Substitutions in a minibinder against a bacterial NodB homology domain-containing protein

The target is a bacterial NodB homology domain-containing protein.

Target sequence: MMILSIDVEDYFMVAALSKVVKRADWGRYPLRVEQNTRRVLDILDKAASRSHAPGASSPLQSATFFCLGWVGERCPALIREIHSRGHEVACHGYDHQMITAMTPGEFRQDIRKAKAILEDITGRQVVGYRAPSYSITRKNLWALEILAEEGFLYDSSVFPVHHDLYGMPHAPRVPFVFSCNGGGTPEFLPLPESIGAPGPCSSPLSTGAACNSLPLYSTPPPHCPGACRAPYSPLPQGEGQDEGKAVQHKSATHPPGPSHTMAARANKPWNLLEFPLSTLRIFGQNIPVAGGGYFRAFPLWFTRWAQTRTVRQTGSPFIFYLHPWELDPEQPRVKGLSTRSSFRHYLNLHKTESRLRQFLRGQTITSLRAALLNRQ

Starting binder sequence: MSFLKRFLEAYFEFFEGKENISVEEFEKTIKEFYEEMREAHEKYGDGGEPPTDEDLKEAIEQYKKYLN

Backbone model:
């Protein structure tokens, strides 16, 4: 099983072009994101029809589309089409601004604006976030608290690699929980082992820190039938552990008052699910292999090998990412890139569509939201 | 340049002064990769050449040079 995610951006919006393409000038570039995203949607529809035998039914042919609010604002029909074809619409911020370039207040306004635009178009709650250029790092963990406060259930911005612009090399390589118990740096908690089981499990299972090494996807295929009808009322993640200890200290001599409102808001506990991008671990290094330029740089059999080995290493589904512009060899070339950036951006664009069609053959494809629901 | 050599060169630079893996452990691991990659090429071959026996030998010799 694979989790497929699409970062809905146009060719001129990438970080590598930020020095030569200003956001104020985006409106002057020919938009190609609609046609390229529809190309992805058509590929997914064809993969779904090939995966089903007559009489067999599988709702697992869906993906997550991380959409910019800027794109939603100008191309609302595209966002409706993603939703109407059965895919998850998730948030990619408003205009592809890196979190490193924003204050906490600016970040809050950015995601609030983008989330509202996407929800107004689809009529559905947006629960997932992915930062532009994977720009959540240890330097801006405050963004995770803001995501939780603004009603997001999961983040998929962590890339557990070493990199100059992004990366969180010490983060877990499997889904986990960011957990914060009253200010300070959040912890990386493993997901409870049984929360990945579908059905009548109305109580989340909390694993102690000593027992938290097991993957949530340890069963053979995750249950898809009936997972959409999963019972509600699992305990919030991070609450079941040490509840007795926390309770023993609650009777402070300081009754509630106006000053408590400010302090309580600054120190509220929060949790946020994390779906890190998949990496292959070789010789003590985390190697990016799961999409984007890496998918274009290597032949398909290598990506399939890397997928098989990564899934074996982690016991978790392969989280793959791609941009619609990567399918577009006819995109305008933007001058002013370094030779290296130009090579990386334009490499093998003419091969991407055929590789993607072949890559999806014989695979069960799911979205991050569907993976989340199967846990509940 | 062979695929296996390009793969190792792209990723060797990201060793952060980590533990030295013995030549024997490297050989065992890279032979396992070689066999798996050839199997993947047979099953999913969409183009390009699989790693060859010469590629495997070169990768092992490259690692020996890296340790020196």
């Amino acid at each position: 099983m694979m989790i497929l995610s699409i970062d809905v951006e146009d060719y001129f919006m990438v970080a590598a072009l930020s020095k030569v393409v200003k956001r104020a000038d985006w409106g002057r570039y020919p938009l190609r994101v609609e046609q390229n995203t529809r190309r992805v949607l058509d590929i997914l529809d064809k993969a779904a029809s090939r995966s089903h035998a007559p009489g067999a039914s599988s709702p697992l042919q869906s993906a997550t589309f991380f959409c910019l609010g800027w794109v939603g604002e100008r191309c609302p029909a595209l966002i409706r089409e993603i939703h109407s074809r059965g895919h998850e619409v998730a948030c990619h911020g408003y205009d592809h601004q890196m979190i490193t370039a924003m204050t906490p207040g600016e970040f809050r306004q950015d995601i609030r604006k983008a989330k509202a635009i996407l929800e107004d178009i689809t009529g559905r709650q947006v629960v997932g976030y992915r930062a532009p250029s994977y720009s959540i790092t240890r330097k801006n963990l405050w963004a995770l608290e803001i995501l939780a406060e603004e009603g997001f259930l999961y983040d998929s911005s962590v890339f557990p690699v070493h990199h100059d612009l992004y990366g969180m090399p010490h983060a877990p390589r499997v889904p986990f929980v960011f957990s914060c118990n009253g200010g300070g740096t959040p912890e990386f908690l493993p997901l409870p082992e049984s929360i990945g089981a579908p059905g009548p499990c109305s109580s989340p299972l909390s694993t102690g820190a000593a027992c938290n090494s097991l993957p949530l996807y340890s069963t053979p295929p995750p249950h898809c039938p009936g997972a959409c009808r999963a019972p509600y009322s699992p305990l919030p993640q991070g609450e079941g552990q040490d509840e007795g200890k926390a309770v023993q200290h609650k009777s402070a001599t300081h009754p509630p008052g106006p000053s408590h409102t400010m302090a309580a808001r600054a120190n509220k506990p929060w949790n946020l699910l994390e779906f890190p991008l998949s990496t292959l671990r070789i010789f003590g290094q985390n190697i990016p292999v799961a999409g984007g330029g890496y998918f274009r740089a290597f032949p398909l059999w290598f990506t399939r090998w890397a997928q098989t080995r990564t899934v074996r290493q982690t016991g978790s589904p392969f989280i793959f990412y791609l941009h619609p512009w990567e399918l577009d060899p006819e995109q305008p070339r933007v001058k002013g890139l370094s030779t290296r950036s130009s090579f990386r951006h334009y490499l093998n664009l003419h091969k991407t569509e055929s590789r993607l069609r072949q890559f999806l053959r014989g695979q069960t494809i799911t979205s991050l939201r569907a993976a989340l629901l199967n846990r509940q | 340049m062979s695929f296996l050599k390009r793969f190792l060169e792209a990723y060797f630079e990201f060793f952060e002064g980590k533990e030295n893996i013995s030549v024997e452990e490297f050989e065992k691991t890279i032979k396992e990769f070689y066999e798996e990659m050839r199997e993947a090429h047979e099953k999913y071959g969409d183009g390009g050449e699989p790693p060859t026996d010469e590629d495997l030998k070169e990768a092992i010799e490259q690692y020996k040079k890296y340790l020196n």

All structures and outcomes described here are computed predictions, and none has been tested by experiment.

The first candidate carries Tyr11Glu in helix 1 of the binder, and its predicted effect is to leave binding about as it is. The tyrosine rests against target Ile287, whereas the glutamate finds no lasting partner. Elsewhere, binder Phe14 gains a contact with target Gln285, which may offset the loss. The starting sequence remains the working design.

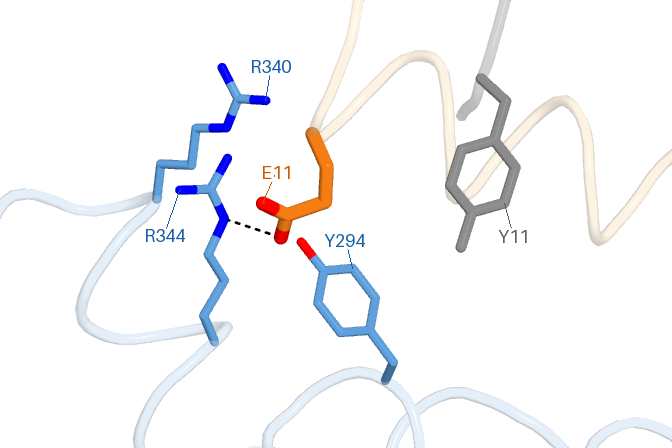
Tyr11Glu is shown near target Tyr294, Arg340 and Arg344, with the old binder laid onto the new pose, the old side chain in gray, the new one in orange and target residues in blue. Throughout, dashed lines are the polar contacts of just the one model drawn; a bond that most other predictions lack is treated as absent in the text.

Computed against the working design, Met37Tyr in helix 2 is strongly negative for binding. The methionine lies among target Trp301, Phe302 and Trp305, an aromatic patch on a helix. With tyrosine, the binder cannot be placed reliably, so its new contacts are unknown. One possibility is that this nonpolar site would bury the hydroxyl group without supplying a hydrogen-bond partner. The substitution is dropped.

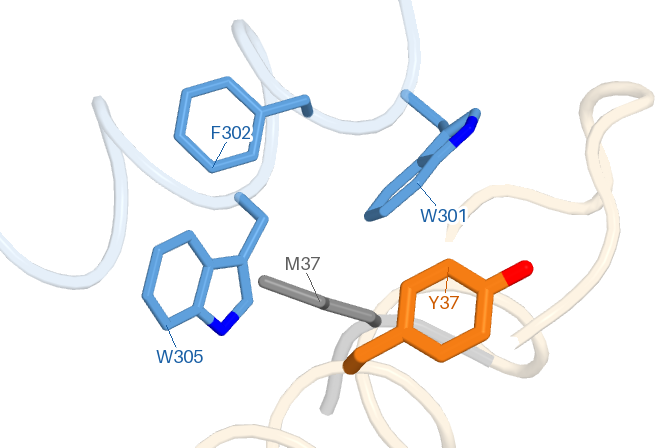
Met37Tyr is shown with target Trp301, Phe302 and Trp305.

Following Glu49Gln, in the loop after helix 2, the modelled complex shows essentially unchanged binding. Glutamate and glutamine alike only graze target Trp301, which suggests that the negative charge here contributes little. The working design keeps Glu49.

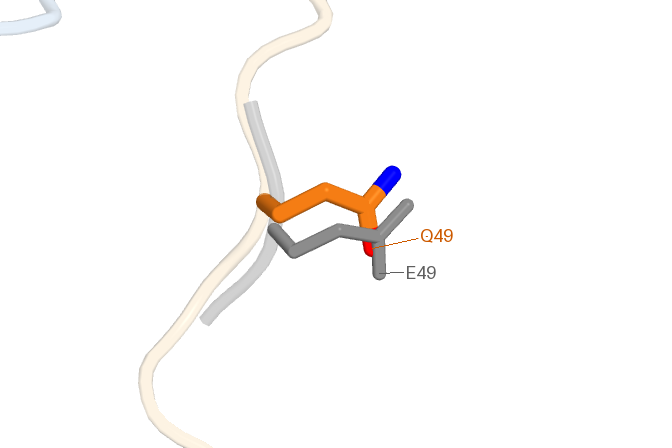
Glu49Gln is shown with no target residue near enough to be drawn.

With Asp46Tyr, in the same loop, the predicted complex seems more loosely bound. The aspartate touches target Leu300 and forms a hydrogen bond to its backbone, while the tyrosine variant has no dependable pose. A short polar side chain may secure this loop in a way that a bulky ring cannot. Asp46 stays.

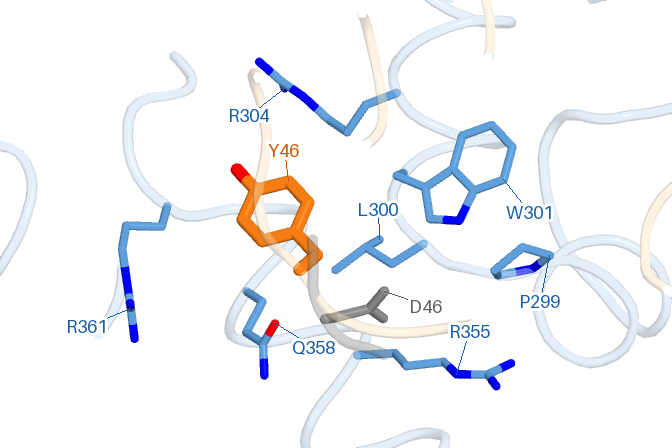
Asp46Tyr is shown among target residues including Leu300, Trp301, Arg304 and Gln358.

What Met37Phe in helix 2 does to predicted binding is strengthen it greatly. Phenylalanine meets the same target residues as methionine: Trp301, Phe302 and Trp305. The gain comes even though binder Phe7 and Ala40 lose contact with target Trp305, and binder Tyr44 loses its hydrogen bond to target Arg304. A rigid, nonpolar ring probably fits the aromatic patch better than a flexible chain. Tyrosine differs from phenylalanine only by its hydroxyl, so that group is the likely cause of the Met37Tyr result. This candidate becomes the working design.

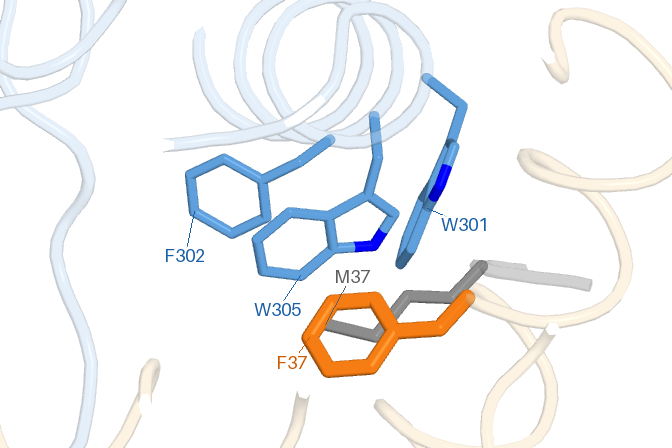
Met37Phe is shown with target Trp301, Phe302 and Trp305.

For the loop substitution Gly48Glu, the computed comparison with the new working design is positive for binding. Glycine has no persistent contact, but glutamate lies against target Pro299 and forms a salt bridge with target Arg355. Pairing charges beside the aromatic patch plausibly explains the gain, although other contacts may share in it: binder Arg6 meets target Ala297, binder Glu13 meets target His163, and binder Tyr44 recovers its hydrogen bond to target Arg304. Glu48 joins Phe37 in the working design.

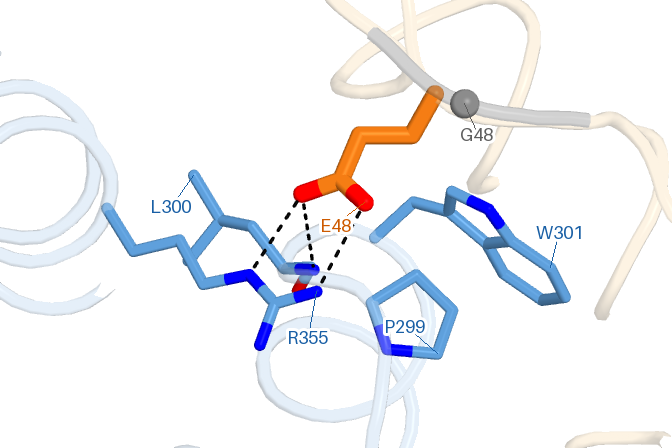
Gly48Glu is shown near target Pro299, Leu300, Trp301 and Arg355, with the old binder laid onto the new pose.

Following Ala10Leu in helix 1, the complex shows about the same predicted binding. Alanine scarcely reaches target Ile287 and Tyr294, whereas leucine settles against both and against target Phe298. Meanwhile, binder Arg6 loses its packing against target Ala297. Added hydrophobic contact need not bring a net benefit, perhaps because neighbors must adjust to it. Ala10 is retained.

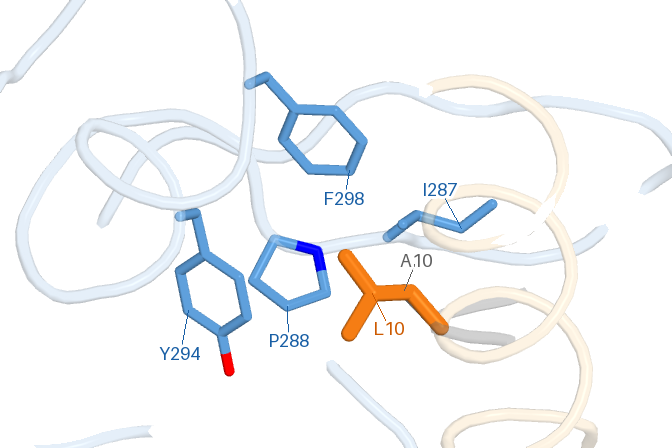
Ala10Leu is shown with target Ile287, Pro288, Tyr294 and Phe298.

With Phe15Leu, in the loop after helix 1, the modelled complex seems less tightly bound. Either side chain touches target Gln285, so the local contact does not explain the decline. The cause may lie along helix 1, where binder Arg6 loses its hydrogen bond and packing with target Ala297, and binder Phe7 trades target Leu280 for Ile282. The working design keeps Phe15.

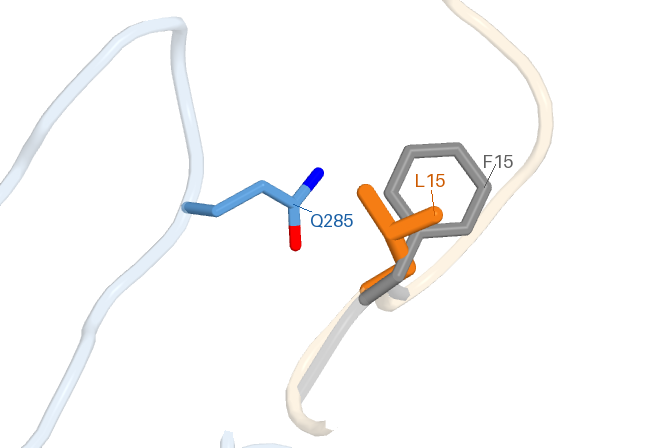
Phe15Leu is shown beside target Gln285.

The expected effect of Arg6Tyr in helix 1 is to leave binding much as it is. Arginine lies against target Ala297 and Phe298 and donates a hydrogen bond to the backbone of that alanine. Tyrosine gives up the bond, keeps both neighbors and also reaches target Phe343 and Leu347. The wider nonpolar contact appears to balance the lost polar one, and the substitution is not carried forward.

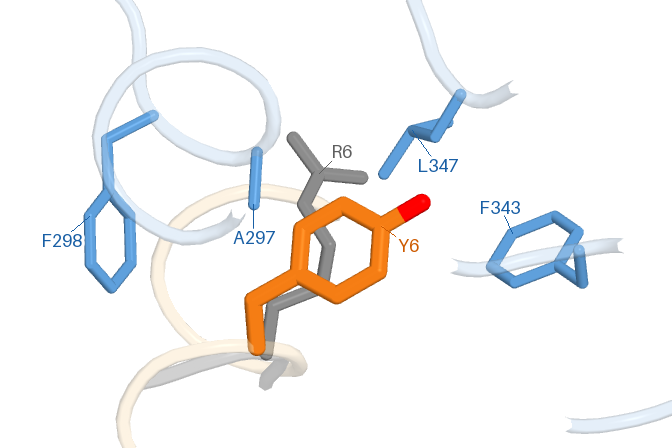
Arg6Tyr is shown with target Ala297, Phe298, Phe343 and Leu347.

Computed against the working design, Phe14Ile in helix 1 comes out roughly flat for binding. The phenylalanine ring contacts target Val161, His163, Tyr166 and Pro288. With isoleucine, the binder shifts and the side chain meets target Gln285 and Ile287 instead, while binder Phe3 and Ala10 pick up target Phe298. The new arrangement seems to compensate for the missing ring without improving on it, so Phe14 stays.

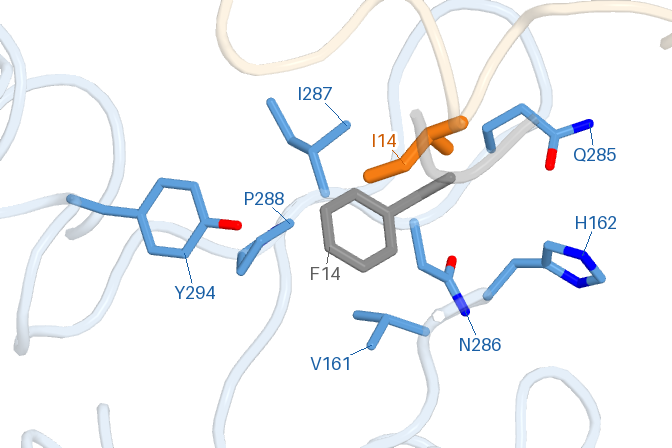
Phe14Ile is shown among target residues including Val161, Gln285, Ile287 and Pro288.

Following His41Met in helix 2, the predicted complex shows severely impaired binding. Both side chains touch target Trp301, but the binder changes its pose. Binder Arg6 parts from target Ala297 and binder Phe7 from target Leu280, while helix 1 forms new contacts with target Ile282 and Phe283. The flat histidine ring may help to set the binder's orientation against the tryptophan, although the contacts alone do not account for so large a loss. His41 is kept.

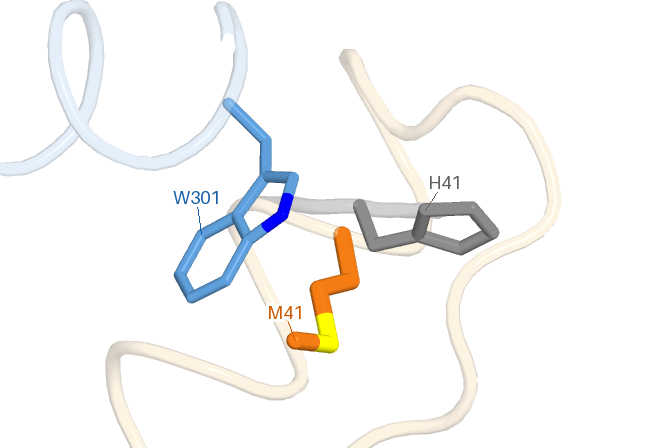
His41Met is shown beside target Trp301.

With Phe33Ala, also in helix 2, the computed complex seems more loosely held together. Phenylalanine spans target Ile282, Trp305 and Arg309, whereas alanine only brushes the isoleucine. Removing the ring probably leaves a gap between the target's strand and helix, and new contacts from binder Phe7 and Ile30 to target Phe283 do not make up for it. The candidate is set aside.

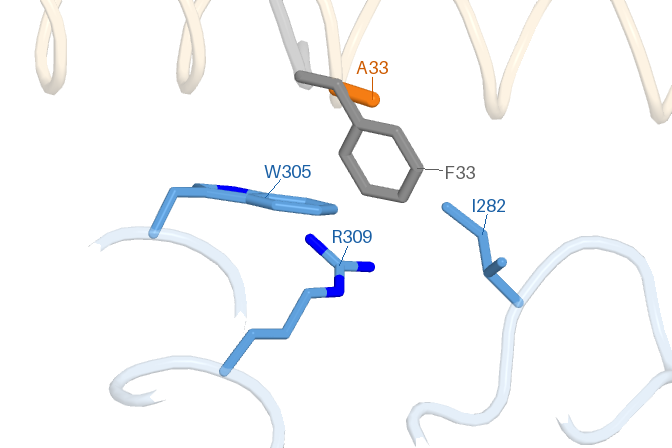
Phe33Ala is shown with target Ile282, Trp305 and Arg309.

What Gly45Phe, just past helix 2, does to predicted binding is weaken it greatly. Glycine makes only glancing contact with target Trp301. The phenylalanine variant gains a backbone hydrogen bond with target Gln358, but binder Phe7 loses target Leu280 and Phe298 as the helix 1 contacts rearrange. Glycine can adopt backbone angles that are unfavorable for other residues, so a possible explanation is that the turn out of the helix needs this freedom. Gly45 remains.

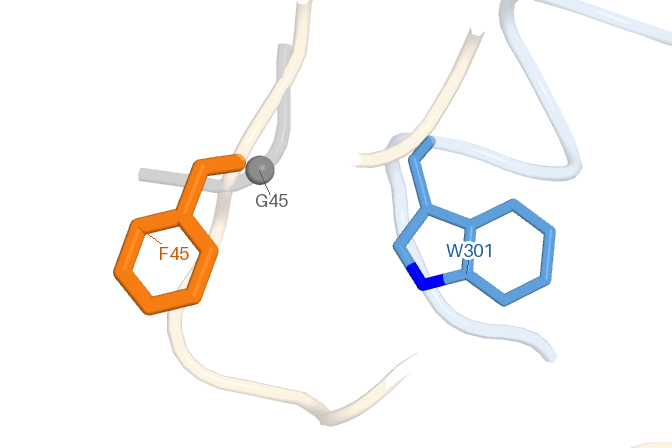
Gly45Phe is shown beside target Trp301.

The best design overall is Met37Phe/Gly48Glu. It is predicted to bind far better than the starting design, and its interface is modelled with confidence.

Final binder sequence: MSFLKRFLEAYFEFFEGKENISVEEFEKTIKEFYEEFREAHEKYGDGEEPPTDEDLKEAIEQYKKYLN

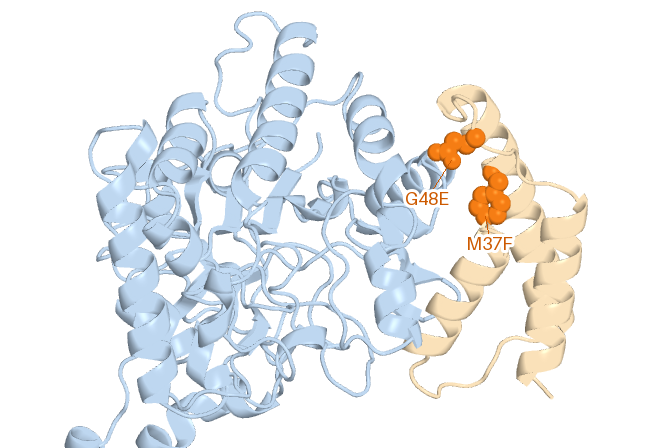
The whole final complex is shown with the target in pale blue, the binder in pale orange and the side chains of Met37Phe/Gly48Glu as orange spheres.

The predictions favor a binder that covers target Trp301, Phe302 and Trp305 with rings: phenylalanine at binder positions 33 and 37, and histidine at 41. In the adjoining binder loop, they favor glycine at 45, a short polar aspartate at 46, and a glutamate at 48 that can reach target Arg355. Binder Phe3 and Phe7 extend the nonpolar surface, and binder Glu36 pairs with target Arg309, although these positions are untested. Phenylalanine is preferred to leucine at binder position 15, while positions 6, 10, 11, 14 and 49 accept the substitutions tried with little predicted change. The changes to avoid, on these predictions, are a ring hydroxyl at 37, methionine at 41, a small side chain at 33, and bulky aromatic residues at 45 or 46.